Reshaping a minibinder for a bacterial tail assembly chaperone

The binder covered a mostly helical surface of its target, a bacterial tail assembly chaperone. This surface had a leucine-rich hydrophobic centre, with arginines at one edge and acidic residues at another. All structures and binding outcomes described here were computed, and none was measured in an experiment.

Target sequence: MYIHLDTKEYPVTEVDIRERHPNTMFGMPFIPTEHYVPVEPSETPTYDAHTQKPIEIEPIEIEGVWRQQWAVVPLTAEELAELQRQREAEAAALVPKSCTRRQGRLALLAYGLLDDAESAIVAITDAAAKREAQIEYEADTWERSNPFLASLWTQLGGTPQSLDEAFALAVTL

Starting binder, 72 residues: QSAPSDEQRARIVDRLVRELAKQPPTPETYITAWRVAVAQIRLENPGMTEEEAEELAIELVREARRRLRAAQ

Structure prediction before any mutation:
């Protein structure tokens, strides 16, 4: 990155300089005209990524050398809200989409709900609904998105979040 | 290769009840109990497959839980 000494324009890239001077032959290493000087990179400052961001500010000249400068500023309320949405979306993406029936039954056992789950299915009075529940419960693969599993889990006192946790446990079994 | 006896099953359930009573009823506690039960079943019944021992251990842990609930 370069700074233009007369205008203080910054950053100016090698590509920018070549485009502004299309009839100039630049050697190797690249040596710009006397109006542009290199700006030395500096380490990005430490900051708390949960609440802050680094921004680049005007470079300064110290002892004939122009150096990149940084400031650490607070995130805006909008930036904090967006970061929270991204973290929530990333956490949601990590929830397993499925487990095996064996894993699901072990998770129910771990939560102390295996008997209650099986009793709830037996207690269904509508014959068609009972058969559908039995089919879903006996399936080799249990899907997190399965409405019968979500309904069963809610009936057992669960929440969508605790079902996510149950699937996260199940895939480790 | 014979299945575990009723006496062996009862002994494992008795042990599970005692151990689970000492611990808070968390998912981790019940999974640990299940793994211990699988290991004990396989040690005492080397002719059983791992899958057979795992299914039996599920039934023994749920029986232990029923006994703990009934004792309240």
């Amino acid at each position: 990155m370069y700074i233009h000494l007369d205008t203080k324009e910054y950053p100016v890239t090698e590509v920018d300089i070549r485009e502004r001077h299309p009839n100039t032959m630049f050697g190797m290493p690249f040596i710009p005209t006397e109006h542009y000087v290199p700006v030395e990179p500096s380490e990005t400052p430490t900051y708390d990524a949960h609440t802050q961001k680094p921004i680049e500010i005007e470079p300064i000249e110290i002892e004939g050398v122009w150096r990149q400068q940084w400031a650490v500023v607070p995130l805006t309320a909008e930036e904090l809200a967006e970061l929270q949405r991204q973290r929530e979306a990333e956490a949601a993406a990590l929830v397993p989409k499925s487990c095996t029936r064996r894993q699901g039954r072990l998770a129910l056992l771990a939560y102390g709900l295996l008997d209650d789950a099986e009793s709830a299915i037996v207690a269904i009075t509508d014959a068609a609904a009972k058969r559908e529940a039995q089919i879903e419960y006996e399936a080799d693969t249990w899907e997190r998105s399965n409405p019968f599993l979500a309904s069963l889990w809610t009936q057992l006192g669960g929440t969508p979040q605790s079902l996510d946790e149950a699937f996260a446990l199940a895939v480790t079994l | 290769q014979s299945a575990p006896s009723d006496e062996q099953r009862a002994r494992i359930v008795d042990r599970l009840v005692r151990e689970l009573a000492k611990q808070p009823p968390t998912p981790e506690t019940y999974i640990t109990a299940w793994r211990v039960a699988v290991a004990q079943i396989r040690l005492e019944n080397p002719g059983m497959t791992e899958e057979e021992a795992e299914e039996l251990a599920i039934e023994l842990v749920r029986e232990a839980r029923r006994r703990l609930r009934a004792a309240q």

From its second helix, the binder laid Pro27, Tyr30 and Ile31 around target Ala110 and set Trp34 against target Leu106. From its third helix, Ile58 and Val61 covered target Leu109. That helix also paired with the charged edges: binder Glu54, Glu55 and Glu59 met the basic patch at target Arg102 and Arg105, while binder Arg62, Arg66 and Arg69 met the acidic patch at target Asp115, Asp116 and Glu118.

Each mutant carried one substitution in the binder and was compared with the incumbent, the best design up to that point.

Mutant 1. With Arg35 to Lys, the binder was predicted to hold the target just as firmly. The arginine, on the second helix, had only grazed target Thr172 and Leu173, and lysine made no lasting contact. Binder Tyr30 eased off target Ala110, and binder Arg65 lost a hydrogen bond to the backbone of target Gly112, at no evident cost. One long, positive side chain apparently stood in for another. The starting design remained the incumbent.

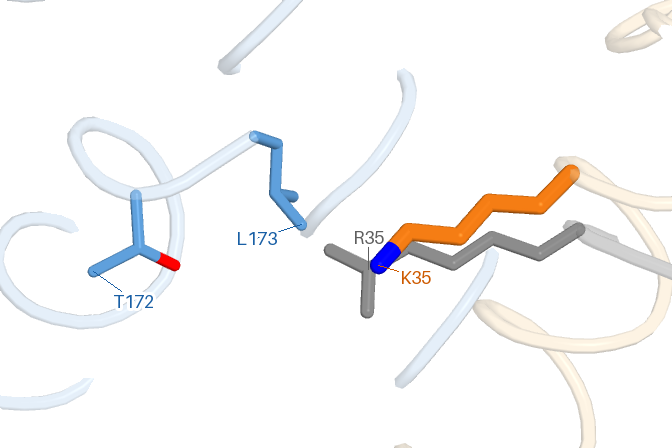
Binder Arg35 (gray) to Lys (orange), with target Thr172 and Leu173 (blue). Each close-up shows one of several predicted models, with close polar atoms joined by dashes; the description keeps to bonds found in a majority of the models.

Mutant 2. With Met48 to Phe, the modelled binder gripped the target better. Neither residue at this loop position kept in contact with the target. Elsewhere, binder Glu59 lost its salt bridge to target Arg105, and binder Arg65 its hydrogen bond to target Gly112, so the contacts did not explain the gain. Phenylalanine is less flexible than methionine and may have steadied the loop. This mutant became the incumbent.

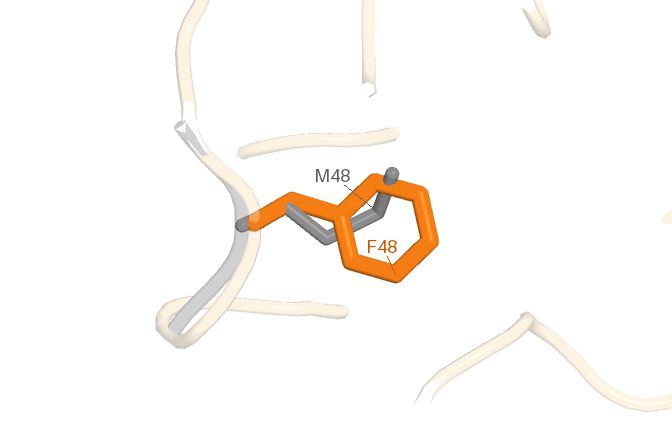
Binder Met48 to Phe, with no target residue near enough to draw.

Mutant 3. On this prediction, Arg62 to Lys left binding about the same. On the third helix, arginine had rested against target Leu114 and formed salt bridges with target Asp115 and Glu118, despite the like charge of target Arg105 nearby. Lysine kept both the packing and the bridges, suggesting that either flexible, positively charged side chain could serve. The incumbent kept its arginine.

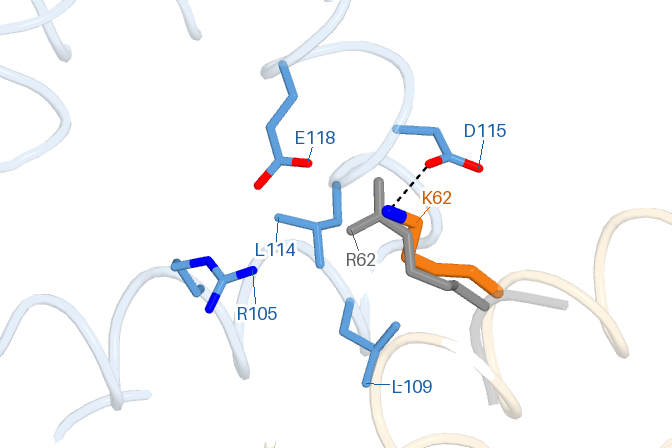
Binder Arg62 to Lys, among target Arg105, Leu109, Leu114, Asp115 and Glu118.

Mutant 4. The call for Val36 to Glu was that predicted binding went up. This second-helix position had no persistent contact with the target before or after, so the interface offered no direct explanation. Glutamate generally suits a helix better than the beta-branched valine does, and it may have helped the binder hold its shape. The new incumbent carried both Glu36 and Phe48.

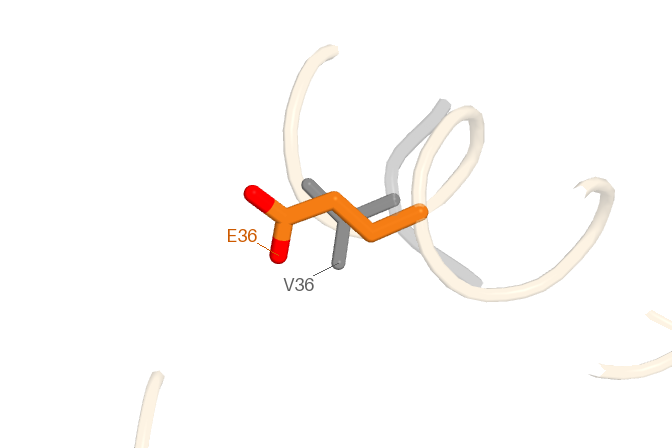
Binder Val36 to Glu, with the target too distant to appear.

Mutant 5. With Pro27 to Ser, the binder was expected to hold the target far less firmly. At the start of the second helix, proline had nestled against target Ala110 and Tyr111, whereas serine retained only Ala110. The incumbent's hydrogen bond from Arg69 to the backbone of target Gly112 gave way to one from binder Arg65. A small polar residue probably could not replace the ring's nonpolar surface and rigidity, and proline stayed.

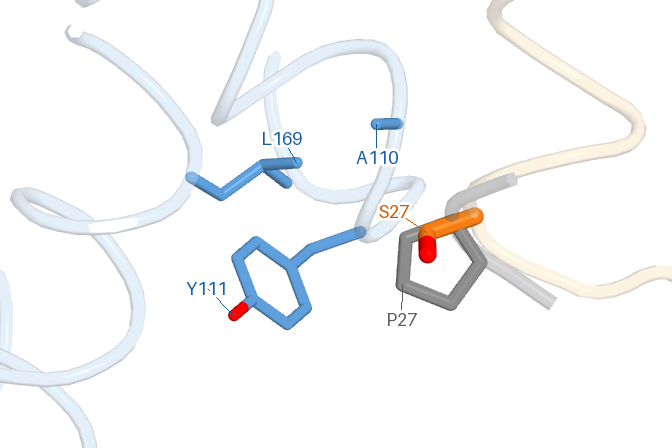
Binder Pro27 to Ser, beside target Ala110, Tyr111 and Leu169.

Mutant 6. With Tyr30 to Trp, the computed grip on the target was about the same. In the incumbent, this second-helix tyrosine only brushed target Leu109 and Ala110. The larger tryptophan settled against Ala110, but closer contact with so small a side chain seemed to add little. The substitution was not retained.

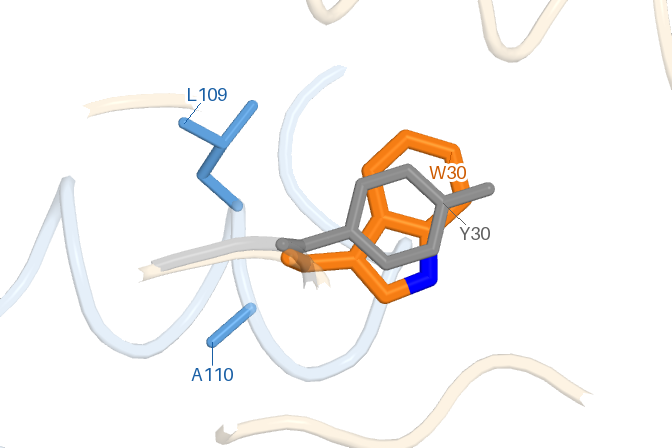
Binder Tyr30 to Trp, next to target Leu109 and Ala110.

Mutant 7. On this prediction, Pro27 to Glu made binding much weaker. Glutamate still lay against target Ala110 and Tyr111, but it brought a charge to a largely nonpolar spot. Binder Glu54 and Glu55 gained packing against target Arg102, while binder Ile58 left target Leu109 and binder Arg69 lost its hydrogen bond to target Gly112. Reaching the same neighbours was apparently not enough without proline's shape and chemistry. The incumbent stood.

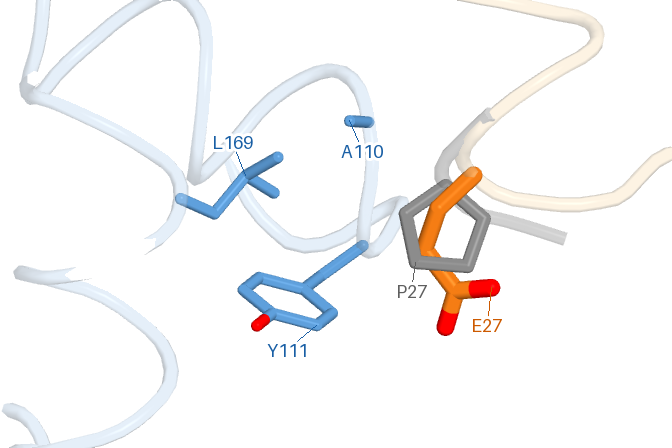
Binder Pro27 to Glu, with target Ala110, Tyr111 and Leu169.

Mutant 8. For Arg62 to Tyr, predicted binding was sharply down. Tyrosine lay against target Leu114 and Asp115 and hydrogen-bonded to the latter's backbone, but the salt bridges to target Asp115 and Glu118 were gone. Binder Ile58 also slipped off target Leu109, although binder Arg65 regained its bond to target Gly112. Neutral hydrogen bonds seemed a poor exchange for charge pairing at this acidic patch, and the mutant was set aside.

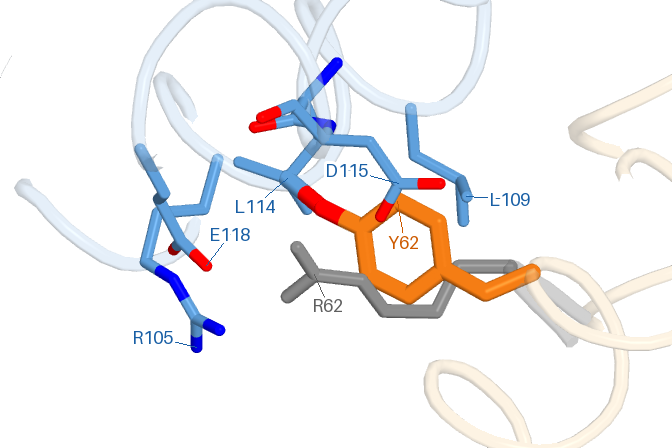
Binder Arg62 to Tyr, near target Arg105, Leu114, Asp115 and Glu118.

Mutant 9. With Arg35 to Val, the modelled binder held the target less firmly. The light touch on target Thr172 and Leu173 disappeared. Binder Ile31 and Glu54 gained packing against target Leu169 and Arg102, respectively, while binder Ile58 lost target Leu109. Since lysine had been tolerated without steady contact, the likelier causes were the missing positive charge or valine's poorer fit in a helix. Arg35 stayed.

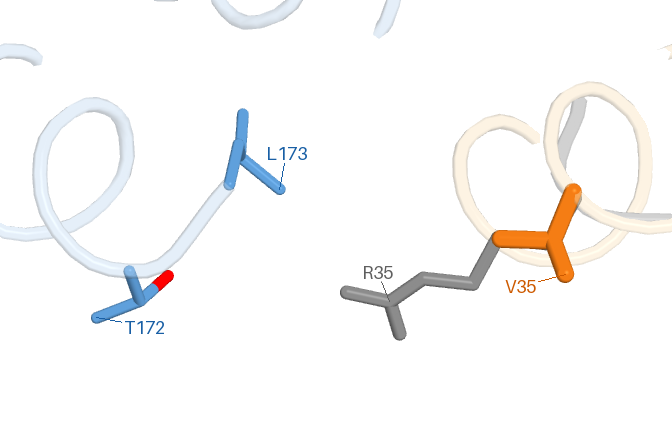
Binder Arg35 to Val, alongside target Thr172 and Leu173.

Mutant 10. With Ile58 to Leu, the binder was predicted to grip the target about as well as before. From the third helix, isoleucine had covered target Leu106 and Leu109, whereas leucine leaned on target Arg105 and Leu114. These side chains are equal in size but branch differently, and one set of packing partners appeared to compensate for the other. The incumbent was unchanged.

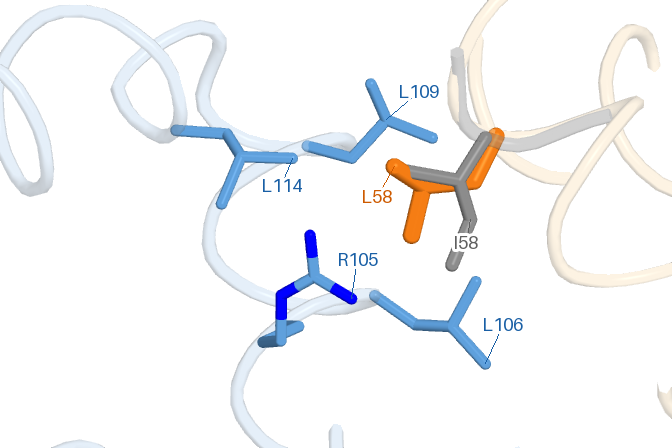
Binder Ile58 to Leu, among target Arg105, Leu106, Leu109 and Leu114.

Mutant 11. On this prediction, Arg62 to Ala made binding weaker. Alanine only skimmed target Leu109, Leu114 and Asp115 and could form no salt bridge. Binder Ile31 picked up target Leu169, while binder Ile58 lost target Leu109. The penalty was smaller than with tyrosine, suggesting that losing the charged side chain carried one cost and accommodating a ring added another. Alanine was not kept.

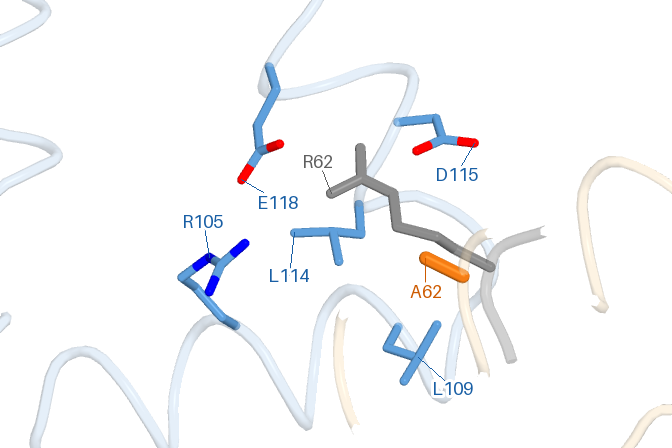
Binder Arg62 to Ala, with target Leu109, Leu114, Asp115 and Glu118.

Mutant 12. The call for Pro27 to Trp was a steep fall in predicted binding. Proline had fitted against target Ala110 and Tyr111, but this mutant could not be placed reliably on the target, so its contacts were unknown. Tryptophan may simply have been too bulky. Together with serine and glutamate, it pointed to a need for proline's compact, rigid ring, which the incumbent retained.

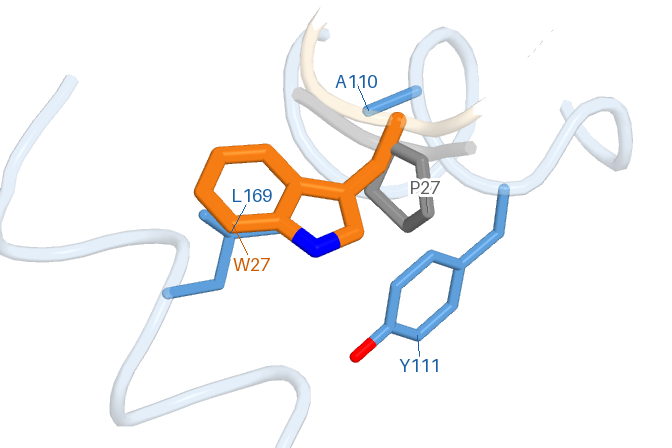
Binder Pro27 to Trp, shown with target Ala110, Tyr111 and Leu169.

Mutant 13. With Arg35 to Glu, the binder was computed to hold the target less firmly. Glutamate gave up the faint contact with target Thr172 and Leu173, and binder Arg69 lost its hydrogen bond to target Gly112. Because glutamate suits a helix, helix preference alone could not account for the results here. Positive charge fitted them all, perhaps through attraction to the carboxyl end of the modelled target chain at Leu173. The incumbent held its place.

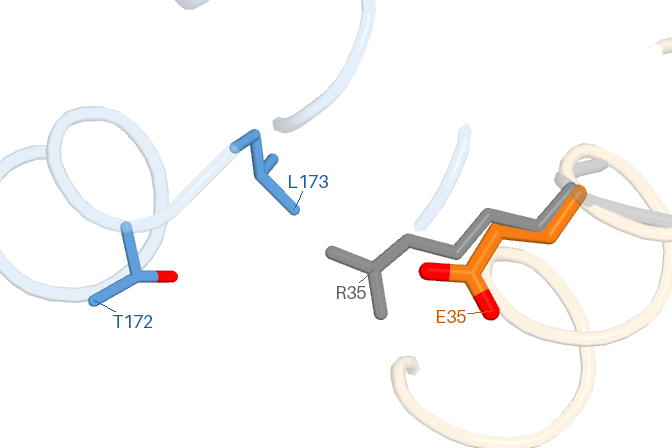
Binder Arg35 to Glu, near target Thr172 and Leu173.

Mutant 14. With Arg62 to Trp, the modelled binder gripped the target far worse. Tryptophan spread across target Leu109, Gly112, Leu113, Leu114 and Asp115 and hydrogen-bonded to Asp115. However, the salt bridges to target Asp115 and Glu118 vanished, as did the bond from binder Arg69 to target Gly112. As with tyrosine, aromatic packing seemed unable to replace a flexible positive charge, and the mutant was dropped.

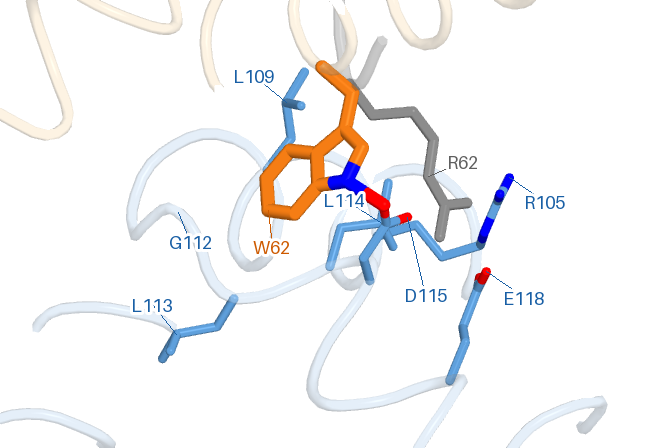
Binder Arg62 to Trp, among target Leu109, Gly112, Leu113, Leu114, Asp115 and Glu118.

Mutant 15. On this prediction, Asp14 to Ala made no real difference to binding. The position lay on the first helix, and neither side chain engaged the target. Binder Arg69 lost its hydrogen bond to target Gly112 here too, which suggested that this loss alone had not caused the earlier declines. Asp14 remained in the incumbent.

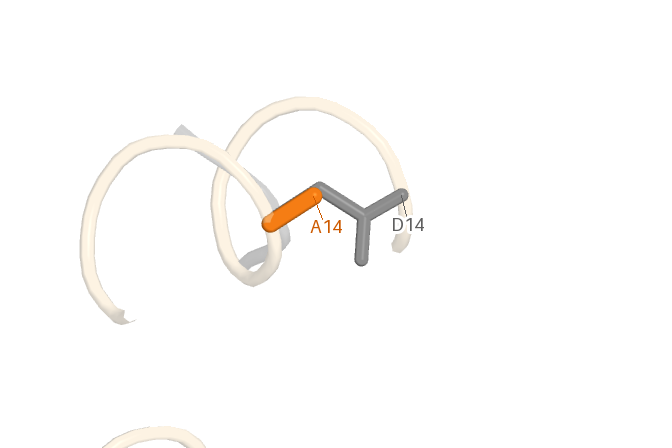
Binder Asp14 to Ala, with no target residue within drawing range.

Mutant 16. For Arg65 to Gln, predicted binding was up. On the third helix, arginine had rested against target Gly112, whereas glutamine formed a hydrogen bond to the backbone of target Leu109. The shorter, neutral side chain probably placed its amide at a better distance for this backbone, securing the rim of the hydrophobic centre. Gln65 joined Glu36 and Phe48 in the new incumbent.

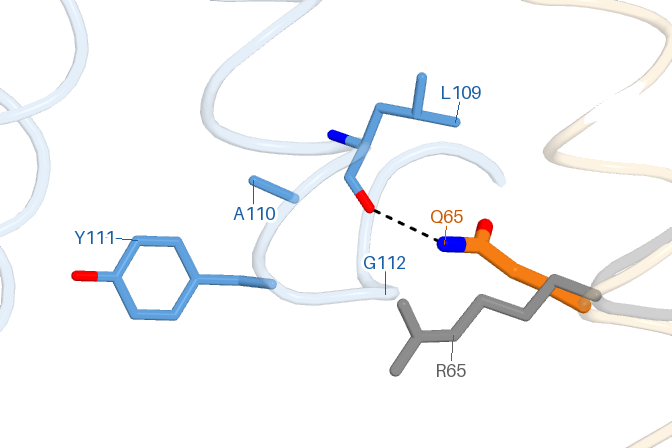
Binder Arg65 to Gln, beside target Leu109, Ala110, Tyr111 and Gly112.

Mutant 17. With Thr26 to Val, the binder was expected to hold the target just as firmly. In the loop before the second helix, both residues made only glancing contact with target Ala110. Exchanging a hydroxyl for a methyl group preserved the shape and presumably buried little extra surface. Threonine was kept.

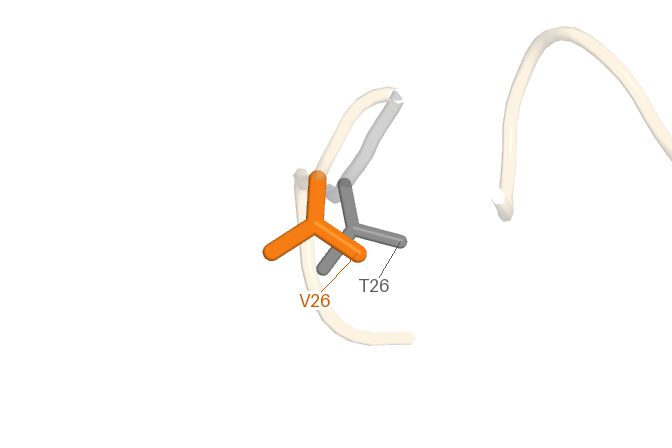
Binder Thr26 to Val, with no target residue close enough to show.

The best design overall was mutant 16, which combined Val36 to Glu, Met48 to Phe and Arg65 to Gln. It was predicted to bind far better than the starting design, and its interface was modelled with confidence.

Final sequence: QSAPSDEQRARIVDRLVRELAKQPPTPETYITAWREAVAQIRLENPGFTEEEAEELAIELVREAQRRLRAAQ

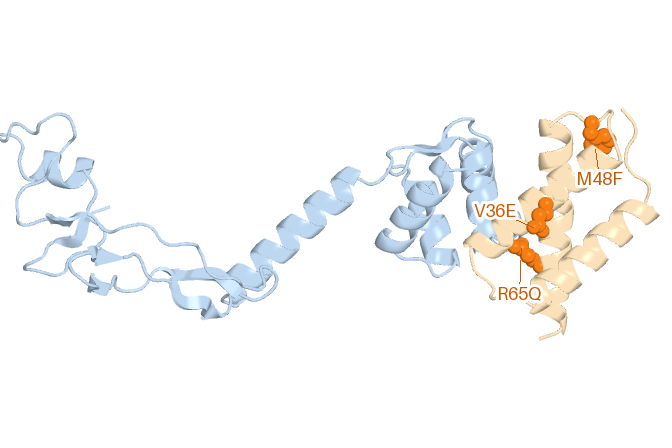
The whole final complex, with the target in pale blue, the binder in pale orange and the side chains that differ from the start as orange spheres.

The predictions favored a binder that covered the target's hydrophobic centre and matched the charges on either side. Binder Tyr30, Ile31, Trp34, Ile58 and Val61 supplied the cover over target Leu106, Leu109 and Ala110, with tryptophan tolerated at position 30 and leucine at 58. Binder Glu54 and Glu55 paired with target Arg102 and Arg105, and binder Arg66 and Arg69 with target Asp115 and Asp116, although these pairs were never tested by substitution.

The clearest preferences on the binder were for proline at 27, against target Ala110 and Tyr111, and for arginine or lysine at 62, within reach of target Asp115 and Glu118. The predictions also favored arginine or lysine at binder position 35 and glutamine at 65, bonded to the backbone of target Leu109. Binder Glu36 and Phe48 helped from outside the interface, for reasons the contacts did not reveal. The changes to avoid, on these predictions, were replacing Pro27, removing the positive charge at 35 or 62, and especially putting an aromatic ring at 62, even one that touched more of the target.